# Mutating a minibinder against a DUF2958 protein

The target is a bacterial DUF2958 domain-containing protein.

Target sequence: MAKLPALGSTSEIRDPIVQVKWFTPDSNWTWWVIEYDPESHIGYGLVHGLEQEFGTFYLDEVEEIRGSLGLPVERDLQFDPQPVSQVMNRA

Starting minibinder: NVKKRLIRQLMRLLRRLSKFRIPEARKVLKEAAENIVKIIEMSDEEAEELAEEVAEEVEAAIAELEAAQ

The two are predicted to dock like this:
Amino acid sequence: MAKLPALGSTSEIRDPIVQVKWFTPDSNWTWWVIEYDPESHIGYGLVHGLEQEFGTFYLDEVEEIRGSLGLPVERDLQFDPQPVSQVMNRA
Amino acid sequence: NVKKRLIRQLMRLLRRLSKFRIPEARKVLKEAAENIVKIIEMSDEEAEELAEEVAEEVEAAIAELEAAQ
């Protein structure tokens, strides 16, 4: 995985860039990843599930998720990095 | 699995901390992540002690931030 901003590194940026999008192809969860620490496997970003909120997540748990068809979380290869405000404003 | 449980418990606290989008909260997040790396490498007994210390520090930070609202 390409290097992403370190945890805490975008804390003073009002509208940080989402670098990567992960999603459940057979459910309704999305992780718009802003920061990631490869040592702890902890990421930070915008998480959409039952609600949409900023959150911290542990990649090992995300990789174990399976939806209704037993499919794993996938990276959206068509996603271009963009400000988090752009993904929040989609209706 | 003790370490999976400890990390899961800490992540619930870090999720609460994440609602505070200010530098102070993000610094606490980074420090907690550094301790999780240590927890992964420790014995289960040592990991449980460190996880408790980290949880107390994160809970205290959350309380301070909520009081400032």

Every structure and binding outcome here is a computer prediction, not a measurement.

## Round 1: p.Ile40Arg

Ile40, on the binder's second helix, only grazes target Tyr58. Would arginine be a predicted step backward?

No, a step forward, and this becomes the parent sequence. Arg40 rests against target Ser40 and hydrogen-bonds to Tyr58 and the backbone of Glu39 and Ser40. Its long, polar-tipped side chain probably satisfies groups that isoleucine cannot.

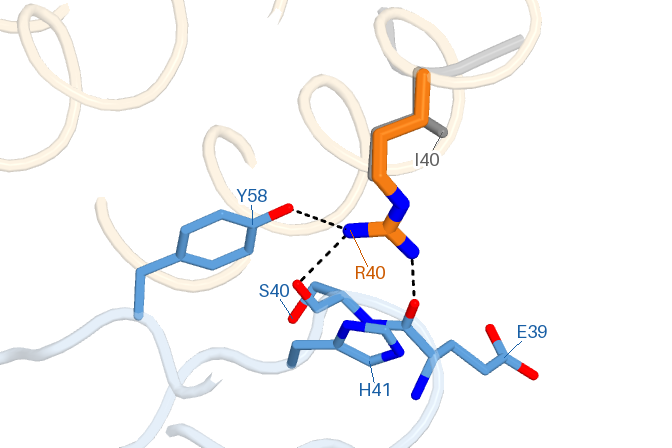
The p.Ile40Arg site by target Glu39, Ser40, His41 and Tyr58, with the old side chain gray, the new one orange and target residues blue. These views use one predicted model apiece and draw its polar contacts as dashes; the text follows the consensus of the predictions, so the two can differ.

## Round 2: p.Leu14Phe + p.Val37Lys

Leu14, on the first helix, brushes target Ile42 and Thr56, while Val37, on the second, lies against Glu39 and Ser40. Would these mutations help or hurt the modelled interaction?

Help, and both are kept. Phe14 settles on target Thr56 and Lys37 on Glu39. Binder Ala33, Ile36 and Arg40 gain contacts with target Ile42, Tyr58 and His41, respectively. Extra bulk and complementary charge could each contribute.

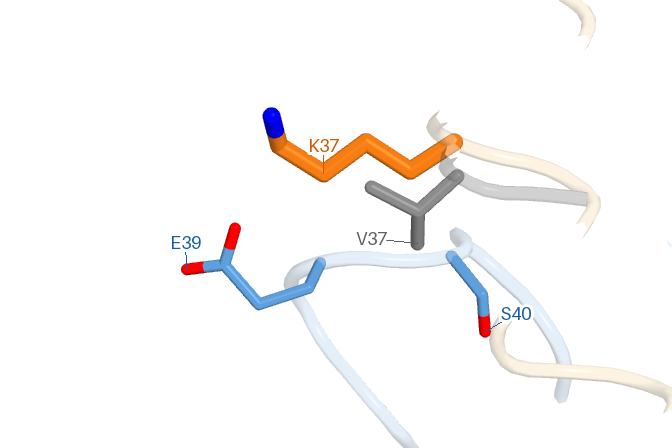
The p.Val37Lys site by target Glu39 and Ser40.

## Round 3: p.Lys30Asn + p.Arg40Trp

Lys30, on the second helix, leans on target Leu7, and Arg40 makes its hydrogen bonds beside target His41. Good or bad for predicted binding?

Very bad: no reliable complex emerges, so the parent sequence stays. Tryptophan probably cannot reproduce arginine's bonding, though the shorter Asn30 may share the blame.

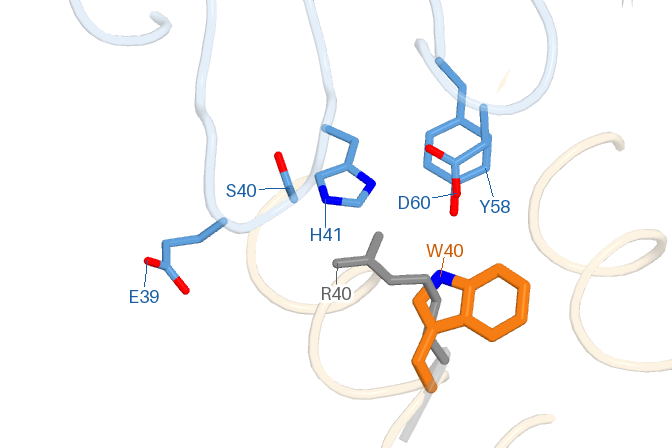
The p.Arg40Trp variant overlaid on the parent's pose, by target Glu39, Ser40, His41 and Tyr58.

## Round 4: p.Arg26Glu + p.Leu65Glu

Arg26, early in the second helix, touches target Ser11 and Tyr44 and forms a salt bridge with Glu35. Leu65, on the third helix, has no consistent target contact. Would two glutamates set modelled binding back?

Yes, severely. The binder's placement becomes uncertain, and both are dropped. Glu26 may repel target Glu35, or Glu65 may unsettle the binder's own fold.

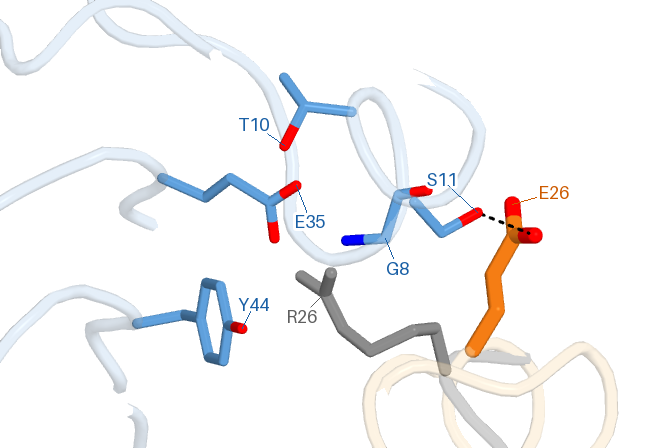
The p.Arg26Glu site by target Ser11, Glu35 and Tyr44.

## Round 5: p.Leu29Tyr + p.Arg40Ser

Leu29, on the second helix, sits against target Thr56, while Arg40 bonds to the Glu39–Ser40 loop. Is this pair expected to help or hurt?

Hurt, greatly, leaving no dependable binding geometry, so neither stays. Tyrosine may crowd the interface, and serine is probably too short to reach arginine's partners.

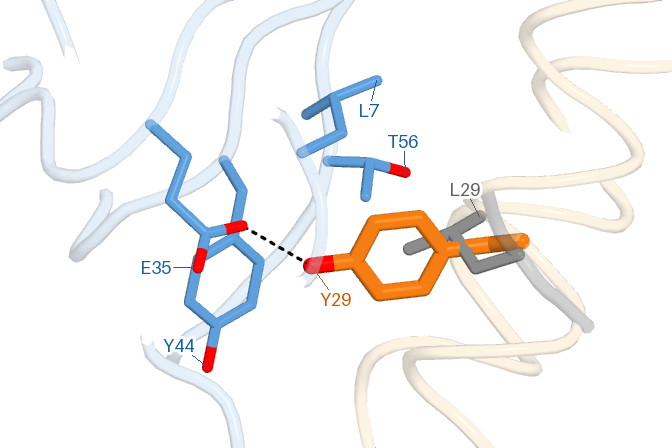
The p.Leu29Tyr site by target Leu7, Tyr44 and Thr56.

## Round 6: p.Met11Gln

Met11, on the first helix, nestles among target Ile42, Thr56, Phe57 and Tyr58. Is glutamine good or bad for computed binding?

Decidedly bad. The binder cannot be placed with confidence, and methionine stays. The two are similar in length, so the likely problem is burying a polar amide against a largely hydrophobic patch.

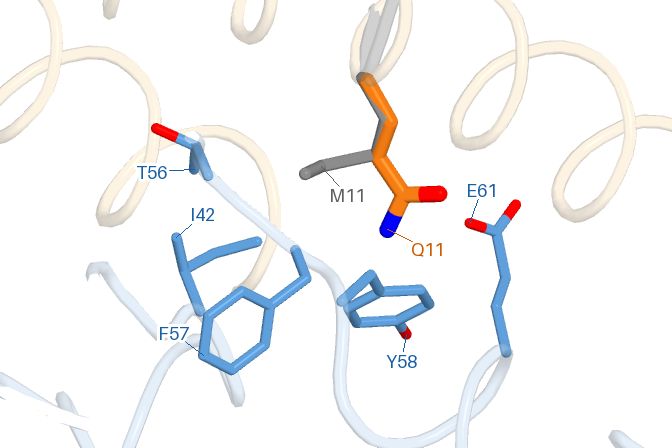
The p.Met11Gln variant overlaid on the parent's pose, by target Ile42, Thr56, Phe57 and Tyr58.

## Round 7: p.Arg8Thr + p.Arg40Phe

Arg8, on the first helix, only just reaches target Glu61, while Arg40 bonds to Tyr58 and the loop backbone. Would this be a step backward in the predictions?

Yes, a large one, with no credible complex, and both arginines remain. Phenylalanine's ring cannot supply arginine's hydrogen bonds, and removing positive charges may also matter against this acidic surface.

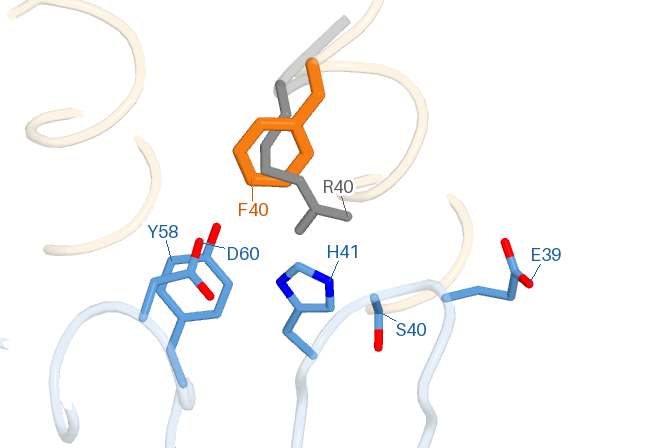
The p.Arg40Phe variant overlaid on the parent's pose, by target Glu39, Ser40, His41 and Tyr58.

## Round 8: p.Ser18Asp + p.Arg40Lys

Ser18, late in the first helix, touches target Tyr44 and Gly55 and hydrogen-bonds to Thr56. Arg40 still holds the loop and Tyr58. Would this pair help or hurt predicted binding?

Hurt, so it is discarded. Asp18 keeps the bonds to target Thr56 but loses Tyr44, and Lys40 bonds only to His41. Positive charge alone seems not to replace arginine's branched tip, although aspartate could also be costly.

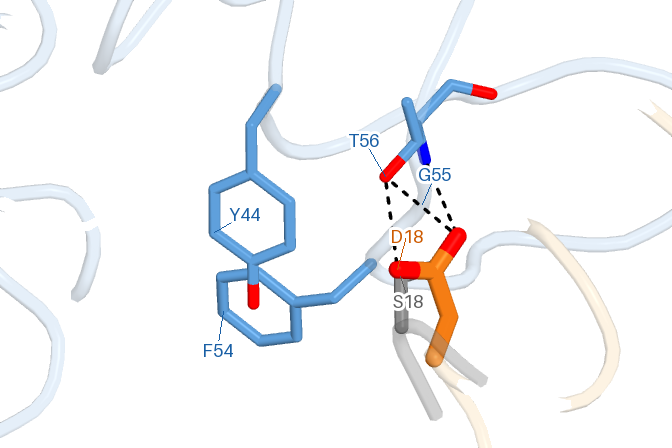
The p.Ser18Asp site by target Tyr44, Gly55 and Thr56.

## Round 9: p.Arg26Val

Arg26 lies against target Ser11 and Tyr44 and pairs with Glu35. Is valine good or bad for modelled binding?

Good, and it joins the parent sequence. Val26 touches target Gly8, and the binder's first helix rearranges its contacts. Phe14 moves from target Thr56 to Ile42, Arg15 and Lys19 gain backbone hydrogen bonds with Thr56 and Phe54, respectively, and Ser18 loses Gly55 and some bonding to Thr56.

A small, neutral residue may let the binder seat better. The salt bridge from this position is evidently dispensable, so its loss alone seems unlikely to explain round 4.

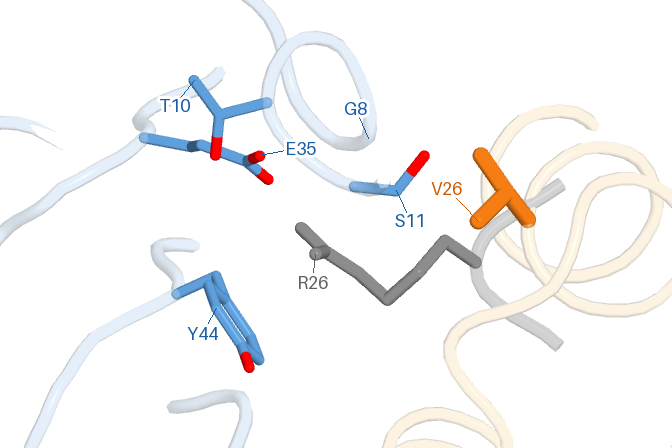
The p.Arg26Val site by target Gly8, Ser11, Glu35 and Tyr44.

## Round 10: p.Lys30Gln + p.Ile62Leu

Lys30 rests on target Leu7, while Ile62, on the third helix, makes no lasting target contact. Would these swaps be a predicted step backward?

No, a step forward, and both are carried on. Gln30 hydrogen-bonds to the backbone of target Leu7, while Leu62 stays out of the interface. The new bond is a plausible cause, but an effect on the binder's fold cannot be excluded.

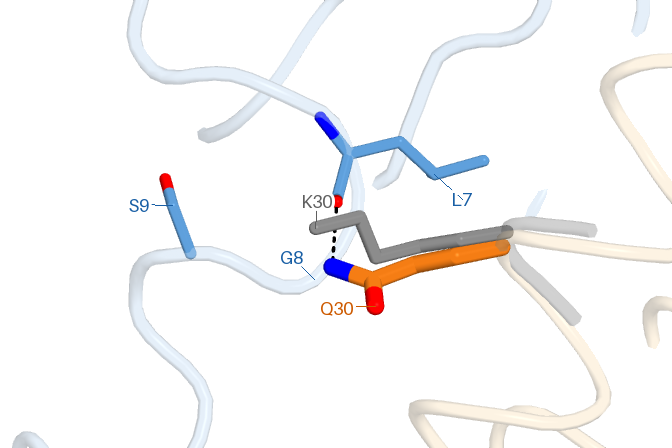
The p.Lys30Gln site by target Leu7, Gly8 and Ser9.

## Round 11: p.Ser18Thr + p.Arg40Leu

Ser18 fits against target Tyr44 and Thr56, bonding to the latter's backbone, and Arg40 retains its polar network. Would these mutations help or hurt the computed interaction?

Hurt, badly: no trustworthy arrangement is found, and both are rejected. Leucine lacks arginine's hydrogen-bond donors, and threonine's extra methyl group may crowd a close approach.

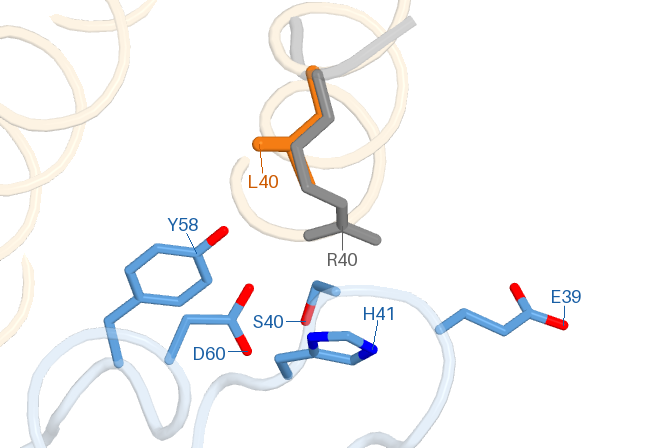
The p.Arg40Leu site by target Glu39, Ser40, His41 and Tyr58.

## Round 12: p.Arg21His + p.Gln30Ala

Arg21, in the loop between the first two helices, now touches target Ser11 and Tyr44 and pairs with Glu35, as Arg26 once did. Gln30 bonds to target Leu7. Good or bad for expected binding?

Very bad, with the binder's position unresolved, so the parent sequence stands. Histidine is shorter and mostly uncharged, and alanine has no side-chain amide, so either polar link could be the costly loss.

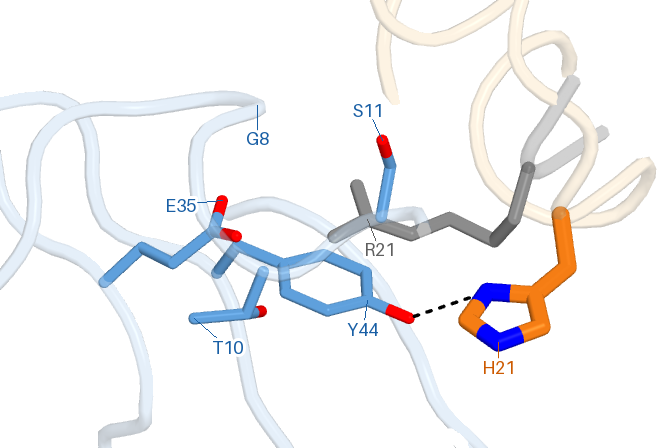
The p.Arg21His site by target Ser11, Glu35 and Tyr44.

## Round 13: p.Ala33Leu

Ala33, midway along the second helix, lightly touches target Leu7, Ser40 and Ile42. Would leucine set predicted binding back?

Yes, sharply. No convincing complex forms, and alanine stays. Those light contacts probably mark a narrow gap, where a larger side chain pushes the proteins apart.

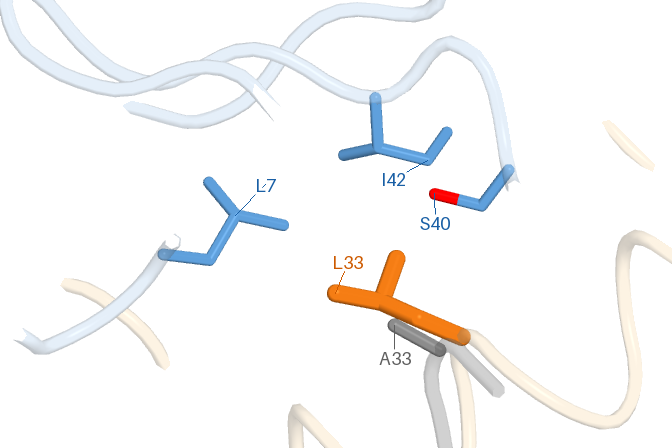
The p.Ala33Leu site by target Leu7, Ser40 and Ile42.

## Round 14: p.Arg21Lys + p.Leu29Val

Arg21 meets target Ser11, Glu35 and Tyr44, while Leu29 now only skims Leu7 and Thr56. Would these conservative swaps help or hurt in the model?

Hurt, heavily, leaving the docking uncertain, and neither is kept. Lysine preserves the charge but lacks arginine's flat tip, which may suit target Tyr44. Valine could also weaken the helix or its packing.

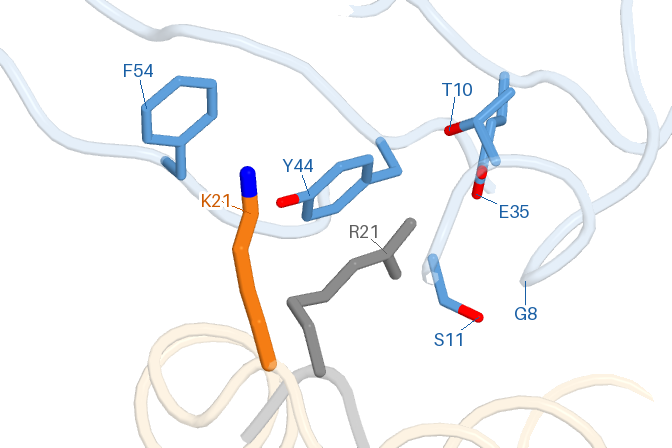
The p.Arg21Lys site by target Ser11, Glu35 and Tyr44.

## Round 15: p.Arg15Leu

Arg15, on the first helix, has a backbone hydrogen bond with target Thr56. Is leucine good or bad for predicted binding?

Bad, by a wide margin. The complex becomes unreliable, and arginine remains. That contact alone does not clearly explain the result. Lost attraction to target Glu53, Arg15's salt-bridge partner in the starting design, is one possibility.

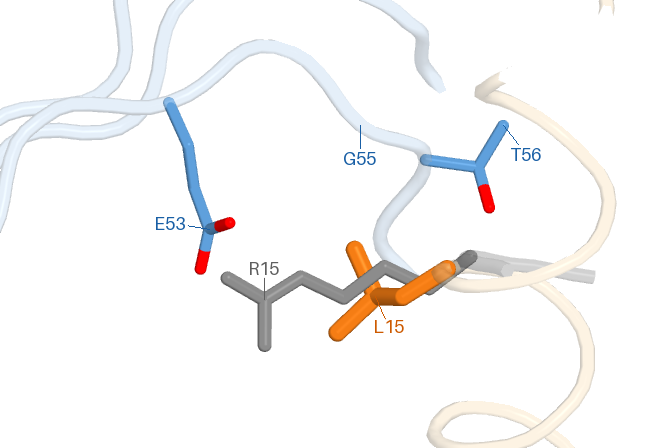
The p.Arg15Leu site by target Glu53, Gly55 and Thr56.

## Round 16: p.Phe14Val

Phe14 lies against target Ile42. Would valine be a step backward for modelled binding?

Yes, a large one, so phenylalanine stays. Val14 touches target Thr56 instead. Binder Arg40 gains contacts, including a salt bridge with target Asp60, but Arg15 loses its bond with Thr56, Lys19 its salt bridge with Glu53, and Ile36 its packing against Tyr58. The large ring probably helps seat both helices.

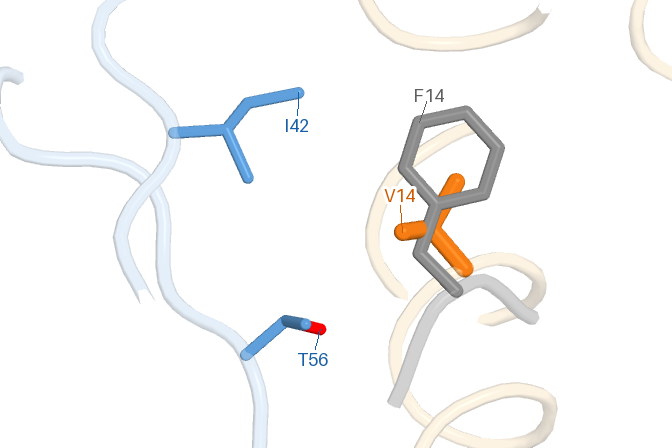
The p.Phe14Val site by target Ile42 and Thr56.

## What this target wants from a binder

The best design comes from round 10 and carries p.Leu14Phe + p.Arg26Val + p.Lys30Gln + p.Val37Lys + p.Ile40Arg + p.Ile62Leu. It is predicted to bind far better than the starting design, with a confidently modelled interface.

Final sequence: NVKKRLIRQLMRLFRRLSKFRIPEAVKVLQEAAENIKKIREMSDEEAEELAEEVAEEVEAALAELEAAQ

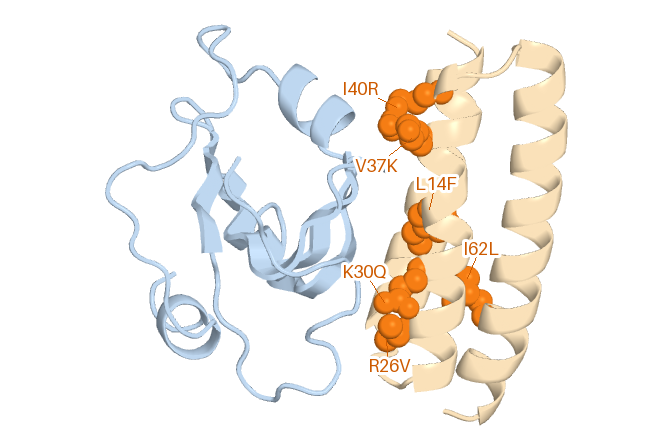
The final complex, with the target pale blue, the binder pale orange and side chains that differ from the start as orange spheres.

The predictions favor a hydrophobic center, with binder Ile7, Met11, Phe14 and Ile36 covering the target's strands around Ile42 and Tyr58. They favor small residues at binder positions 26 and 33, and perhaps serine at 18.

Around that center, the favored design sets positive charges against target glutamates: Lys4 with Glu64, Arg8 with Glu61, Lys19 with Glu53, Arg21 with Glu35 and Lys37 with Glu39. Binder Arg15, Gln30 and Arg40 add hydrogen bonds involving backbone atoms.

The clearest things to avoid in the binder are glutamine at 11, valine at 14, leucine at 15 and extra bulk at 33. Every replacement of Arg21 or Arg40 also lowers predicted binding, though always alongside another mutation, so keeping both arginines is the cautious choice.